Designing a minibinder against a DinB-like protein from Paenibacillus

A methionine sits in a helix at the heart of this binding site, its greasy side chain flanked in sequence by two glutamates. It belongs to the target, a DinB-like domain-containing protein from Paenibacillus, and facing it is a 66-residue minibinder with two helices. All structures here are models, and every effect on binding is a computed estimate that no experiment has tested.

Target sequence: MESILKLDELIADMTEIVTATSEMEFNLKLSPDKWSKKEILGHLCDSAVHNHVRFVKILLSEYPIAIQGYAQNDWVQVHDYQNQYDPSEVLSLWQHLNRMILRVMRAAETSDFQKKCVLPDKTEVTLEWLFNDYVDHLIHHLEQIEA

Starting binder: NEALEELIKTYRAFAKKLQAKERAFKKEAEENGGVSAEEDRAFEAYIKKQSRAGTKSFQEKQKELQ

Predicted structure:
Amino acid sequence: MESILKLDELIADMTEIVTATSEMEFNLKLSPDKWSKKEILGHLCDSAVHNHVRFVKILLSEYPIAIQGYAQNDWVQVHDYQNQYDPSEVLSLWQHLNRMILRVMRAAETSDFQKKCVLPDKTEVTLEWLFNDYVDHLIHHLEQIEA
Amino acid sequence: NEALEELIKTYRAFAKKLQAKERAFKKEAEENGGVSAEEDRAFEAYIKKQSRAGTKSFQEKQKELQ
């Protein structure tokens, strides 16, 4: 599956981008209502946690399951990635979470990717679609961290 | 606006200098076949201390410009 290869590539790309970014630039918070690069990577950790649970639940289910959204800003605030984490800690956490997702998705059968779930807007999609959407979201934020 | 832009520029310039020091340390250590664990730990502590001080200074000055 193309998105499995892409995610593996993105782990390497993010690692390179973050290690090439100074710790001070990574911590820079230009306004209270905009995430720093460190908070963006923290948000990607939150995204990985929630989507890992979604992927596992879909794989274990015989029937389409409902996917719930989560309060993204509240999650970043509760963790306080800005003040409670060093950049290396957030990177390490993000790497491990995504390697865990890779292991799950690599072990899945081709037929498993056709299993269904229901989005908050009631749209029915496949596991394949949901995983592609996860990867696309990650790419979007990688571009923000790289900029 | 203009004052904040200068503050950001100053912060980024300091960050680049600190990162260059870290890269120079690692390059010299590699050329000499490594450094002791004590030297590595001391340098990491120095970099972390400077980074935290620079970030704190930026945050304090940013608040003053509000």
């Amino acid at each position: 599956m193309e998105s499995i290869l892409k995610l593996d590539e993105l782990i390497a790309d993010m690692t390179e981008i973050v290690t090439a970014t100074s710790e001070m630039e990574f911590n820079l918070k230009l306004s209270p209502d905009k995430w720093s690069k460190k908070e963006i990577l923290g948000h990607l950790c939150d995204s990985a946690v929630h989507n890992h649970v979604r992927f596992v639940k879909i794989l274990l289910s015989e029937y389409p399951i409902a996917i719930q959204g989560y309060a993204q800003n509240d999650w970043v605030q509760v963790h306080d990635y800005q003040n409670q984490y060093d950049p290396s800690e957030v990177l390490s956490l993000w790497q491990h979470l995504n390697r865990m997702i890779l292991r799950v998705m690599r072990a899945a059968e081709t037929s498993d990717f056709q299993k269904k779930c229901v989005l908050p807007d009631k749209t029915e999609v496949t596991l394949e679609w949901l995983f592609n959407d996860y990867v696309d979201h990650l790419i979007h934020h990688l571009e923000q961290i790289e900029a | 606006n203009e004052a904040l832009e200068e503050l950001i520029k100053t912060y980024r310039a300091f960050a680049k200098k600190l990162q260059a020091k870290e890269r120079a340390f690692k390059k010299e250590a590699e050329e000499n076949g490594g450094v002791s664990a004590e030297e590595d730990r001391a340098f990491e502590a120095y970099i972390k201390k400077q980074s935290r001080a620079g970030t704190k200074s930026f945050q304090e000055k940013q608040k003053e410009l509000q």

From the binder's first helix, Tyr11, Phe14 and Ala15 gather around that methionine, the target's Met24, while Ile8 and Tyr11 rest against the target's Leu30 and Leu28, respectively. From the second helix, Phe58 also meets Leu28, and Gln62 hydrogen-bonds to the target's backbone at Lys29 and Leu30. Each variant makes one substitution in the best binder so far, called the parent sequence.

Which better describes the L4Q variant: a stronger predicted binder than the parent sequence, or a weaker one? A much weaker one. The binder's Leu4, early in the first helix, has no lasting contact with the target, yet with polar glutamine there the complex cannot be modeled reliably. The contacts do not explain the drop, and Leu4 stays.

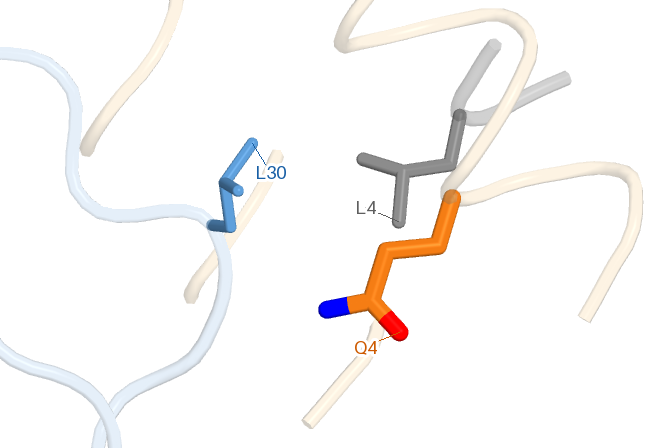
L4Q beside the target's Leu30, with the old side chain in gray, the new one in orange and target residues in blue. The close-ups each come from a single predicted structure, whose polar contacts are dashed; the text goes by what most predictions agree on, which may be fewer bonds.

What is the call on E22K: keep, cut or indifferent? Cut; predicted binding worsens sharply. The binder's Glu22 lies in the first helix and does not steadily touch the target. Reversing its charge leaves the binder's placement uncertain, though there is no lost contact at this position to blame.

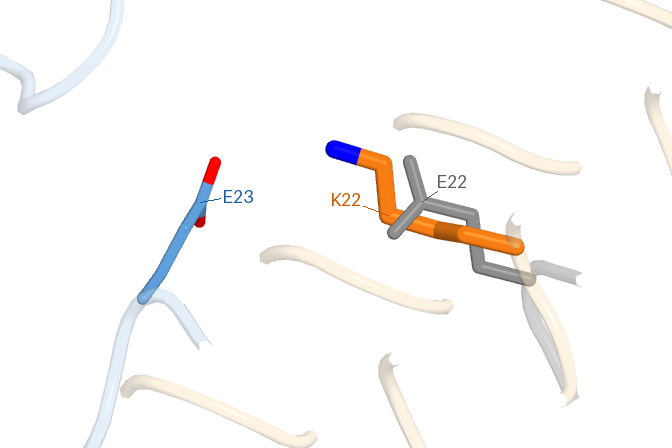
The binder's E22K substitution, shown with the target's Glu23.

Suppose the E28F variant and the parent sequence are said to bind about equally: true or false? False; the variant is predicted to bind far worse. The binder's Glu28, farther along the first helix, is away from the target, and with phenylalanine no dependable complex emerges. A greasy ring may suit an exposed position poorly, but the contacts offer no explanation.

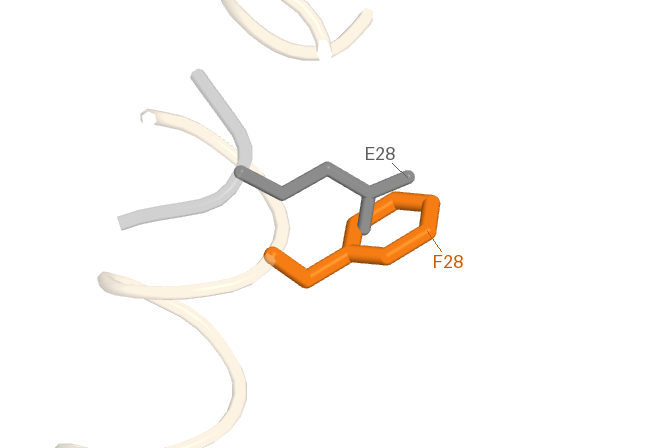
E28F, with no target residue near enough to draw.

Briefly, what does R12Y do to predicted binding? It impairs it severely. Arg12, on the binder's first helix, forms a salt bridge with the target's Glu25. Tyrosine has no positive charge to offer that carboxylate, which plausibly explains why the variant finds no settled position on the target.

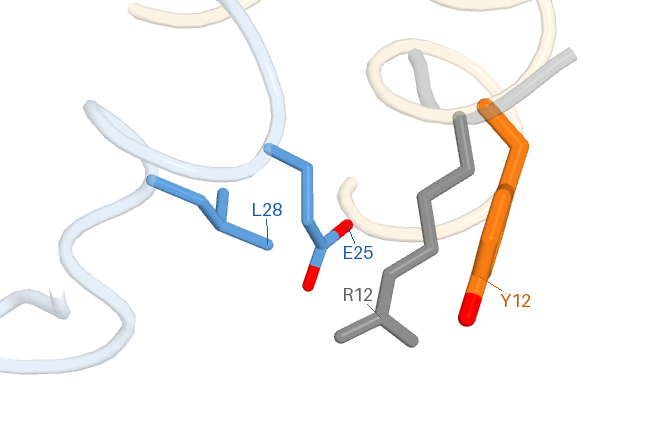
R12Y overlaid on the parent's pose, with the target's Glu25 and Leu28.

Can the A15D variant out-bind the parent sequence? Yes, by prediction it can. The binder's Ala15 simply rests against the target's Met24; aspartate preserves that contact and adds a hydrogen bond to the target's Ser22. Elsewhere, the binder's Ser51 now meets Met24, and its Gln62 and Gln66 reach the target's Pro32, while its Gln19 loses a hydrogen bond to the backbone of the target's Ala20. These gains appear to outweigh both that loss and the aspartate's closeness to the target's negative Glu25. A15D joins the parent sequence.

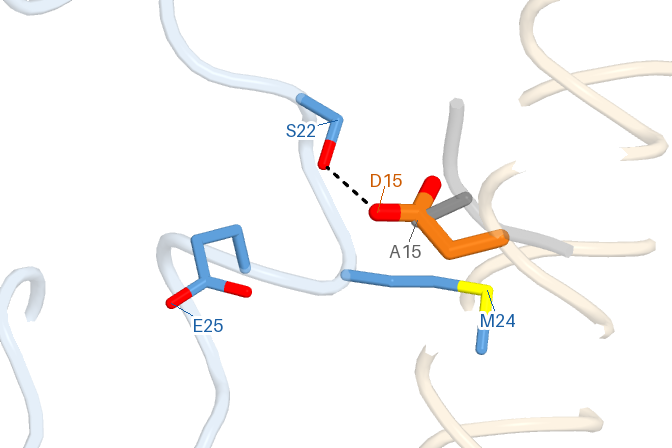
A15D among the target's Ser22, Met24 and Glu25.

Were the binder to carry D15N, how would it fare relative to the new parent sequence? Likely far worse, the prediction says. Asparagine is nearly the same shape as aspartate and would remove the like charge near the target's Glu25, yet the modeled binding arrangement becomes unreliable. Perhaps the target's Ser22 is better served by a charged carboxylate, a stronger hydrogen-bond acceptor than an amide. Asp15 stays.

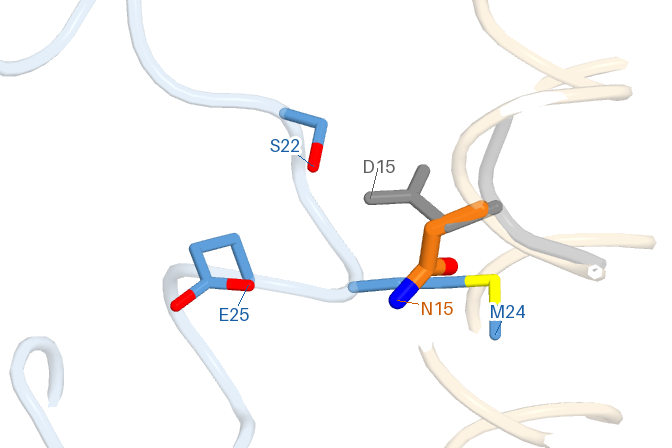
D15N overlaid on the parent's pose, with the target's Ser22, Met24 and Glu25.

With Asp15 in place, is the L4Q variant a stronger predicted binder than the parent sequence, or a weaker one? A stronger one. The binder's Leu4 now grazes the target's Leu30, and glutamine brushes both Leu30 and Pro32. One helical turn away, the binder's Ile8 gains contact with the target's Leu28, suggesting a slightly snugger fit. The substitution that hurt the starting binder helps once A15D is present, so its effect depends on the surrounding sequence. L4Q is carried forward.

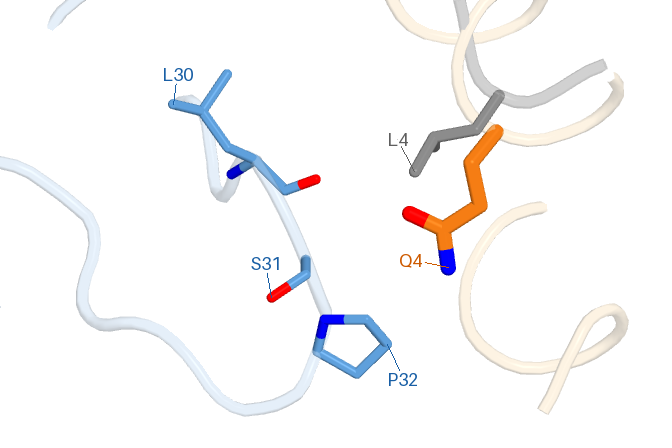
L4Q next to the target's Leu30, Ser31 and Pro32.

Keep, cut or indifferent: which fits Q59R? Cut; computed binding falls steeply. Gln59, on the binder's second helix, hydrogen-bonds to the target's Gln82 and Asn83, and the arginine variant yields no trustworthy placement. A glutamine amide both donates and accepts hydrogen bonds, whereas arginine's longer, charged side chain only donates, a probable mismatch for these partners.

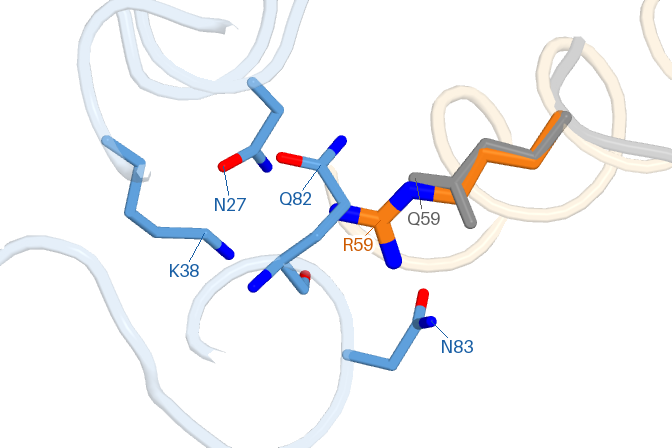
Q59R overlaid on the parent's pose, with the target's Asn27, Lys38, Gln82 and Asn83.

Is it true that the I8F variant and the parent sequence bind about equally? No; the variant's predicted binding is much worse. The binder's Ile8 nestles against the target's Leu28 and Leu30, and with phenylalanine the model no longer seats the binder convincingly. Both side chains are hydrophobic, so the likely issue is shape: a broad, rigid ring may not fit where a compact, branched chain does.

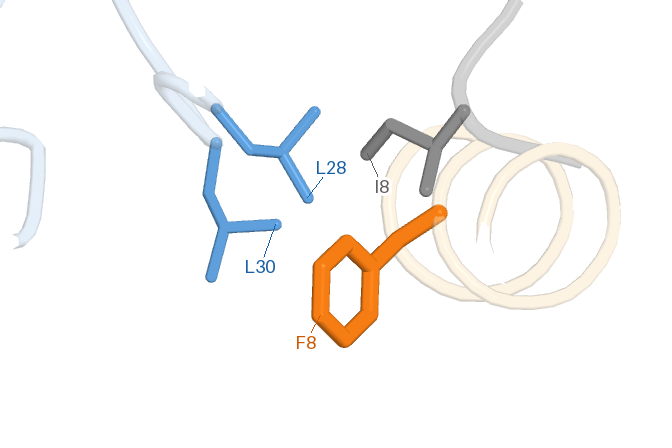
I8F against the target's Leu28 and Leu30.

How does D15L affect predicted binding? It greatly impairs it. Leucine might seem a natural neighbor for the target's Met24, but it cannot make the hydrogen bond that the binder's Asp15 makes to the target's Ser22, and no clear binding mode remains. Since alanine is tolerated here and asparagine is not, a larger side chain seems to pay its way only when it brings the carboxylate.

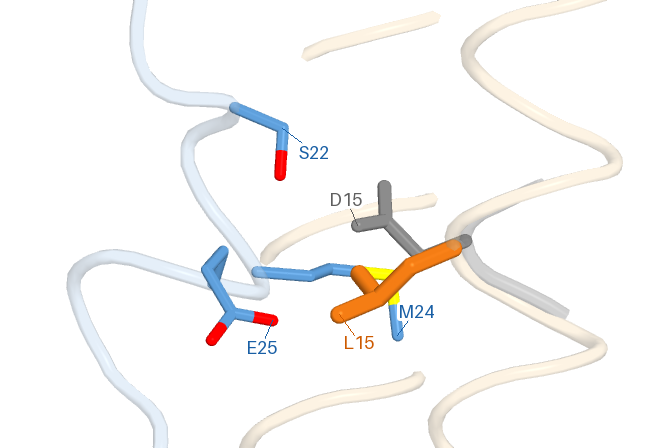
D15L overlaid on the parent's pose, with the target's Ser22, Met24 and Glu25.

Can the Q19N variant out-bind the parent sequence? No, it is predicted to fall far short. Gln19, a turn beyond Asp15 on the binder's first helix, only skims the target's Ser22, yet shortening it by one carbon leaves the whole complex in doubt. So faint a contact hardly accounts for this; asparagine's poorer tendency to form helices may contribute.

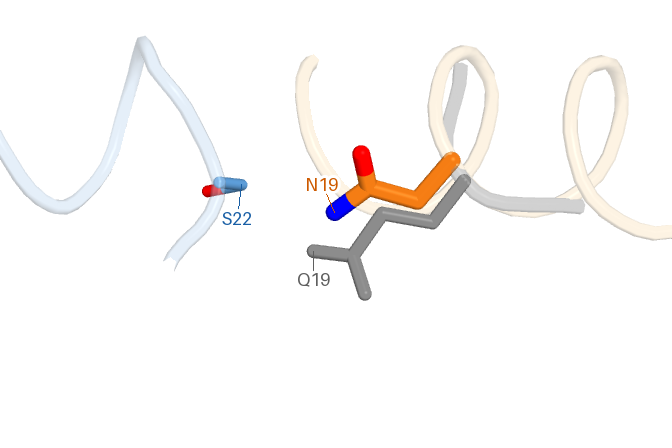
Q19N overlaid on the parent's pose, with the target's Ser22.

If the binder carried K48M, how would it compare with the parent sequence? Likely worse, according to the model. Lys48, on the binder's second helix, forms salt bridges with the target's Glu23 and Asp86. Methionine is similarly long but uncharged, and retains only a glancing touch on Glu23. The binder's Arg52 picks up a salt bridge to Glu23, which may cushion the loss, but Lys48 stays.

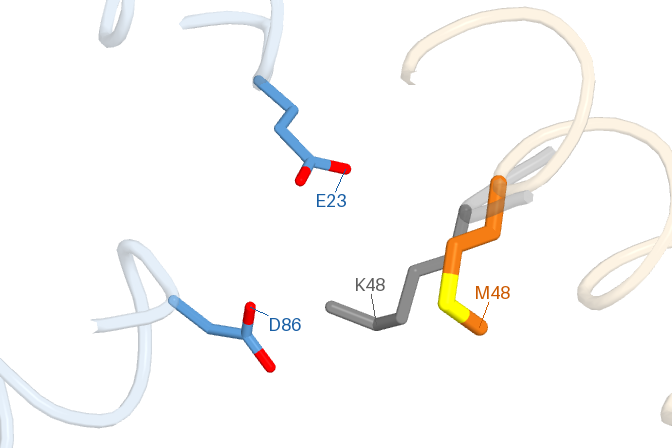
K48M with the target's Glu23 and Asp86.

Stronger or weaker than the parent sequence: what is predicted for the S51A variant? Far weaker. Ser51, on the binder's second helix, lies against the target's Glu23 and Met24, and without its hydroxyl the binder has no well-defined position. A small polar group may suit this border between charged and greasy surface, though no hydrogen bond from the serine is seen to support the idea.

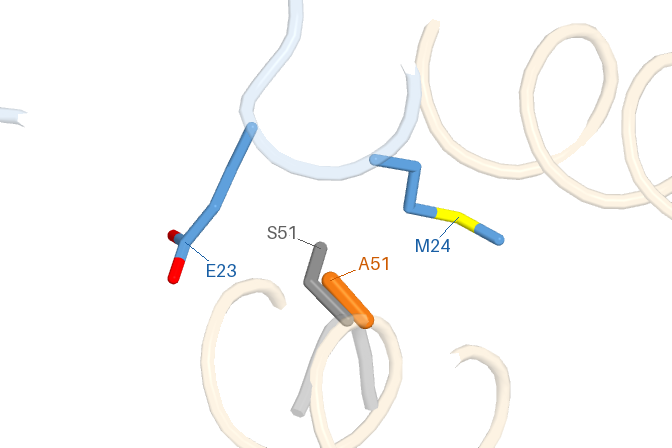
S51A beside the target's Glu23 and Met24.

Should R12V be kept, cut or met with indifference? Cut; expected binding deteriorates badly. Valine is short and neutral, unable to replace the salt bridge from the binder's Arg12 to the target's Glu25, and the resulting complex is uncertain. With both a large and a small uncharged replacement faring poorly, the long reach and positive charge of arginine look important.

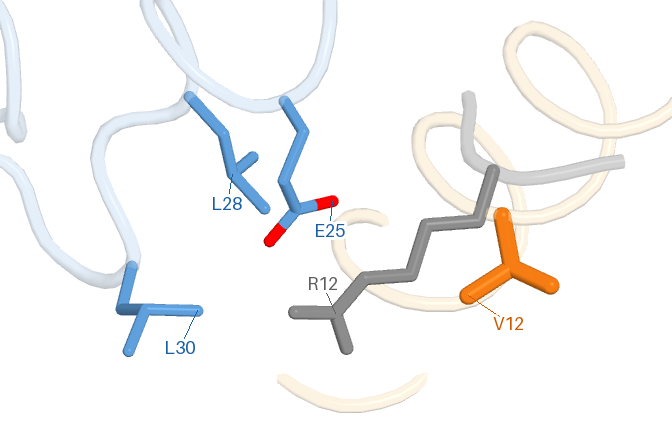
R12V overlaid on the parent's pose, with the target's Glu25, Leu28 and Leu30.

The R52Y variant and the parent sequence bind about equally: true or false? False; the variant is computed to bind far worse. Arg52, one turn from Lys48 on the binder's second helix, also forms a salt bridge with the target's Asp86. With tyrosine the binder cannot be placed with any assurance, presumably because a neutral ring is a poor partner for this acidic patch.

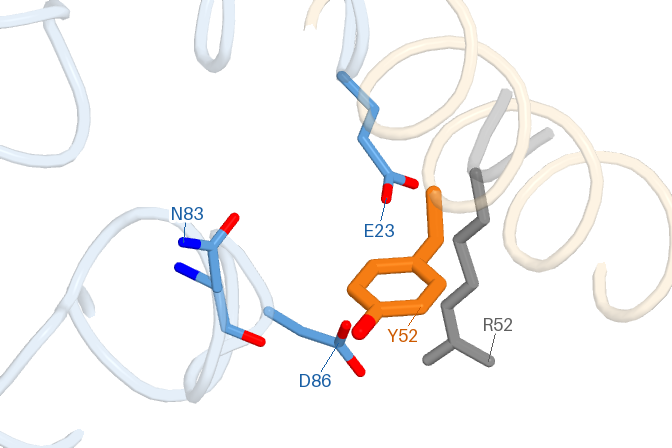
R52Y overlaid on the parent's pose, with the target's Glu23, Asn83 and Asp86.

In short, what happens to predicted binding with Q59E? It is heavily impaired. Glutamate matches the size of the binder's Gln59, but the hydrogen bonds to the target's Gln82 and Asn83 vanish and no stable contact replaces them. The binder's Ile8 also loses touch with the target's Leu28. Glutamate only accepts hydrogen bonds, as arginine only donates them, so the position appears to need a neutral amide that does both.

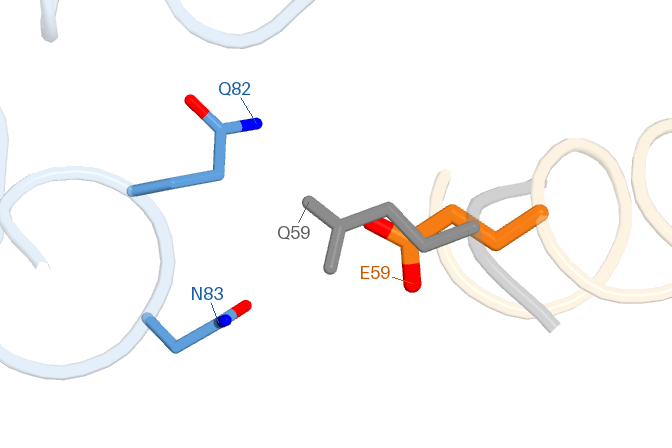
Q59E with the target's Gln82 and Asn83.

Can the E22K variant out-bind the parent sequence, which now carries Gln4 and Asp15? Yes, and by a wide predicted margin. Neither glutamate nor lysine at the binder's position 22 holds a contact with the target, and the binder's Lys48 even loses its salt bridge to the target's Glu23, so the contacts do not explain the gain. A more positive binder may suit this acidic site, but the same substitution hurt the starting binder, so any such benefit must depend on the earlier changes. E22K is kept.

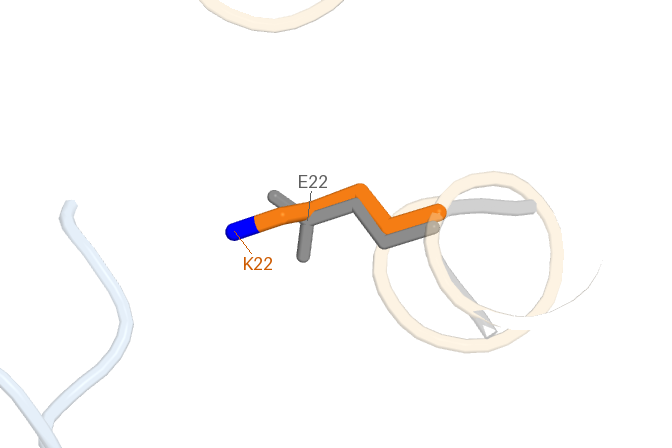
E22K, with no target residue within drawing range.

The best design overall therefore combines L4Q, A15D and E22K. It is predicted to bind far better than the starting binder, and its interface is modeled with confidence.

Final binder: NEAQEELIKTYRAFDKKLQAKKRAFKKEAEENGGVSAEEDRAFEAYIKKQSRAGTKSFQEKQKELQ

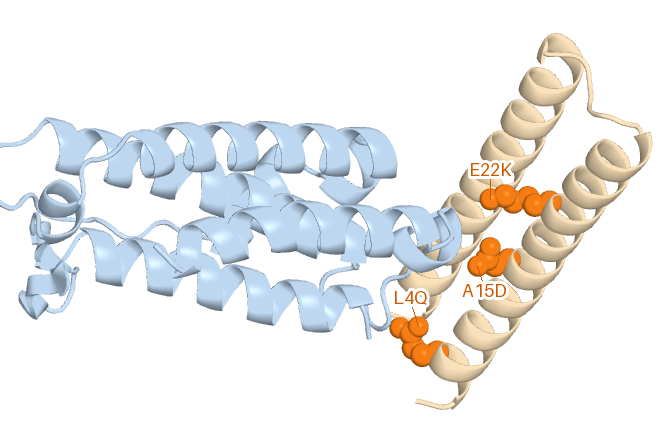
The whole final complex, with the target in pale blue, the binder in pale orange and the side chains that differ from the start as orange spheres.

What does this target want from a binder? The predictions favor hydrophobic cover for its Met24, Leu28 and Leu30, supplied by the binder's Ile8, Tyr11, Phe14 and Phe58; of these only position 8 is varied, and it prefers isoleucine to an aromatic ring. Around that core they favor long, positive side chains: Arg12 for the target's Glu25, and Lys48 and Arg52 for its Asp86. They also favor specific polar partners, namely aspartate at binder position 15 and glutamine at 19 for the target's Ser22, a small serine at 51 beside its Glu23 and Met24, and glutamine at 59 for its Gln82 and Asn83. The binder's Gln62 and Gln66, both left unvaried, meet the target's loop around Pro32.

The predictions disfavor neutralizing the salt-bridging residues, placing either charge at binder position 59, and assuming that look-alike swaps such as D15N or Q19N are harmless. At the margins they favor the binder's Gln4 and Lys22, but only in designs that already carry Asp15, so a substitution rejected in one sequence can deserve another try once the interface has changed.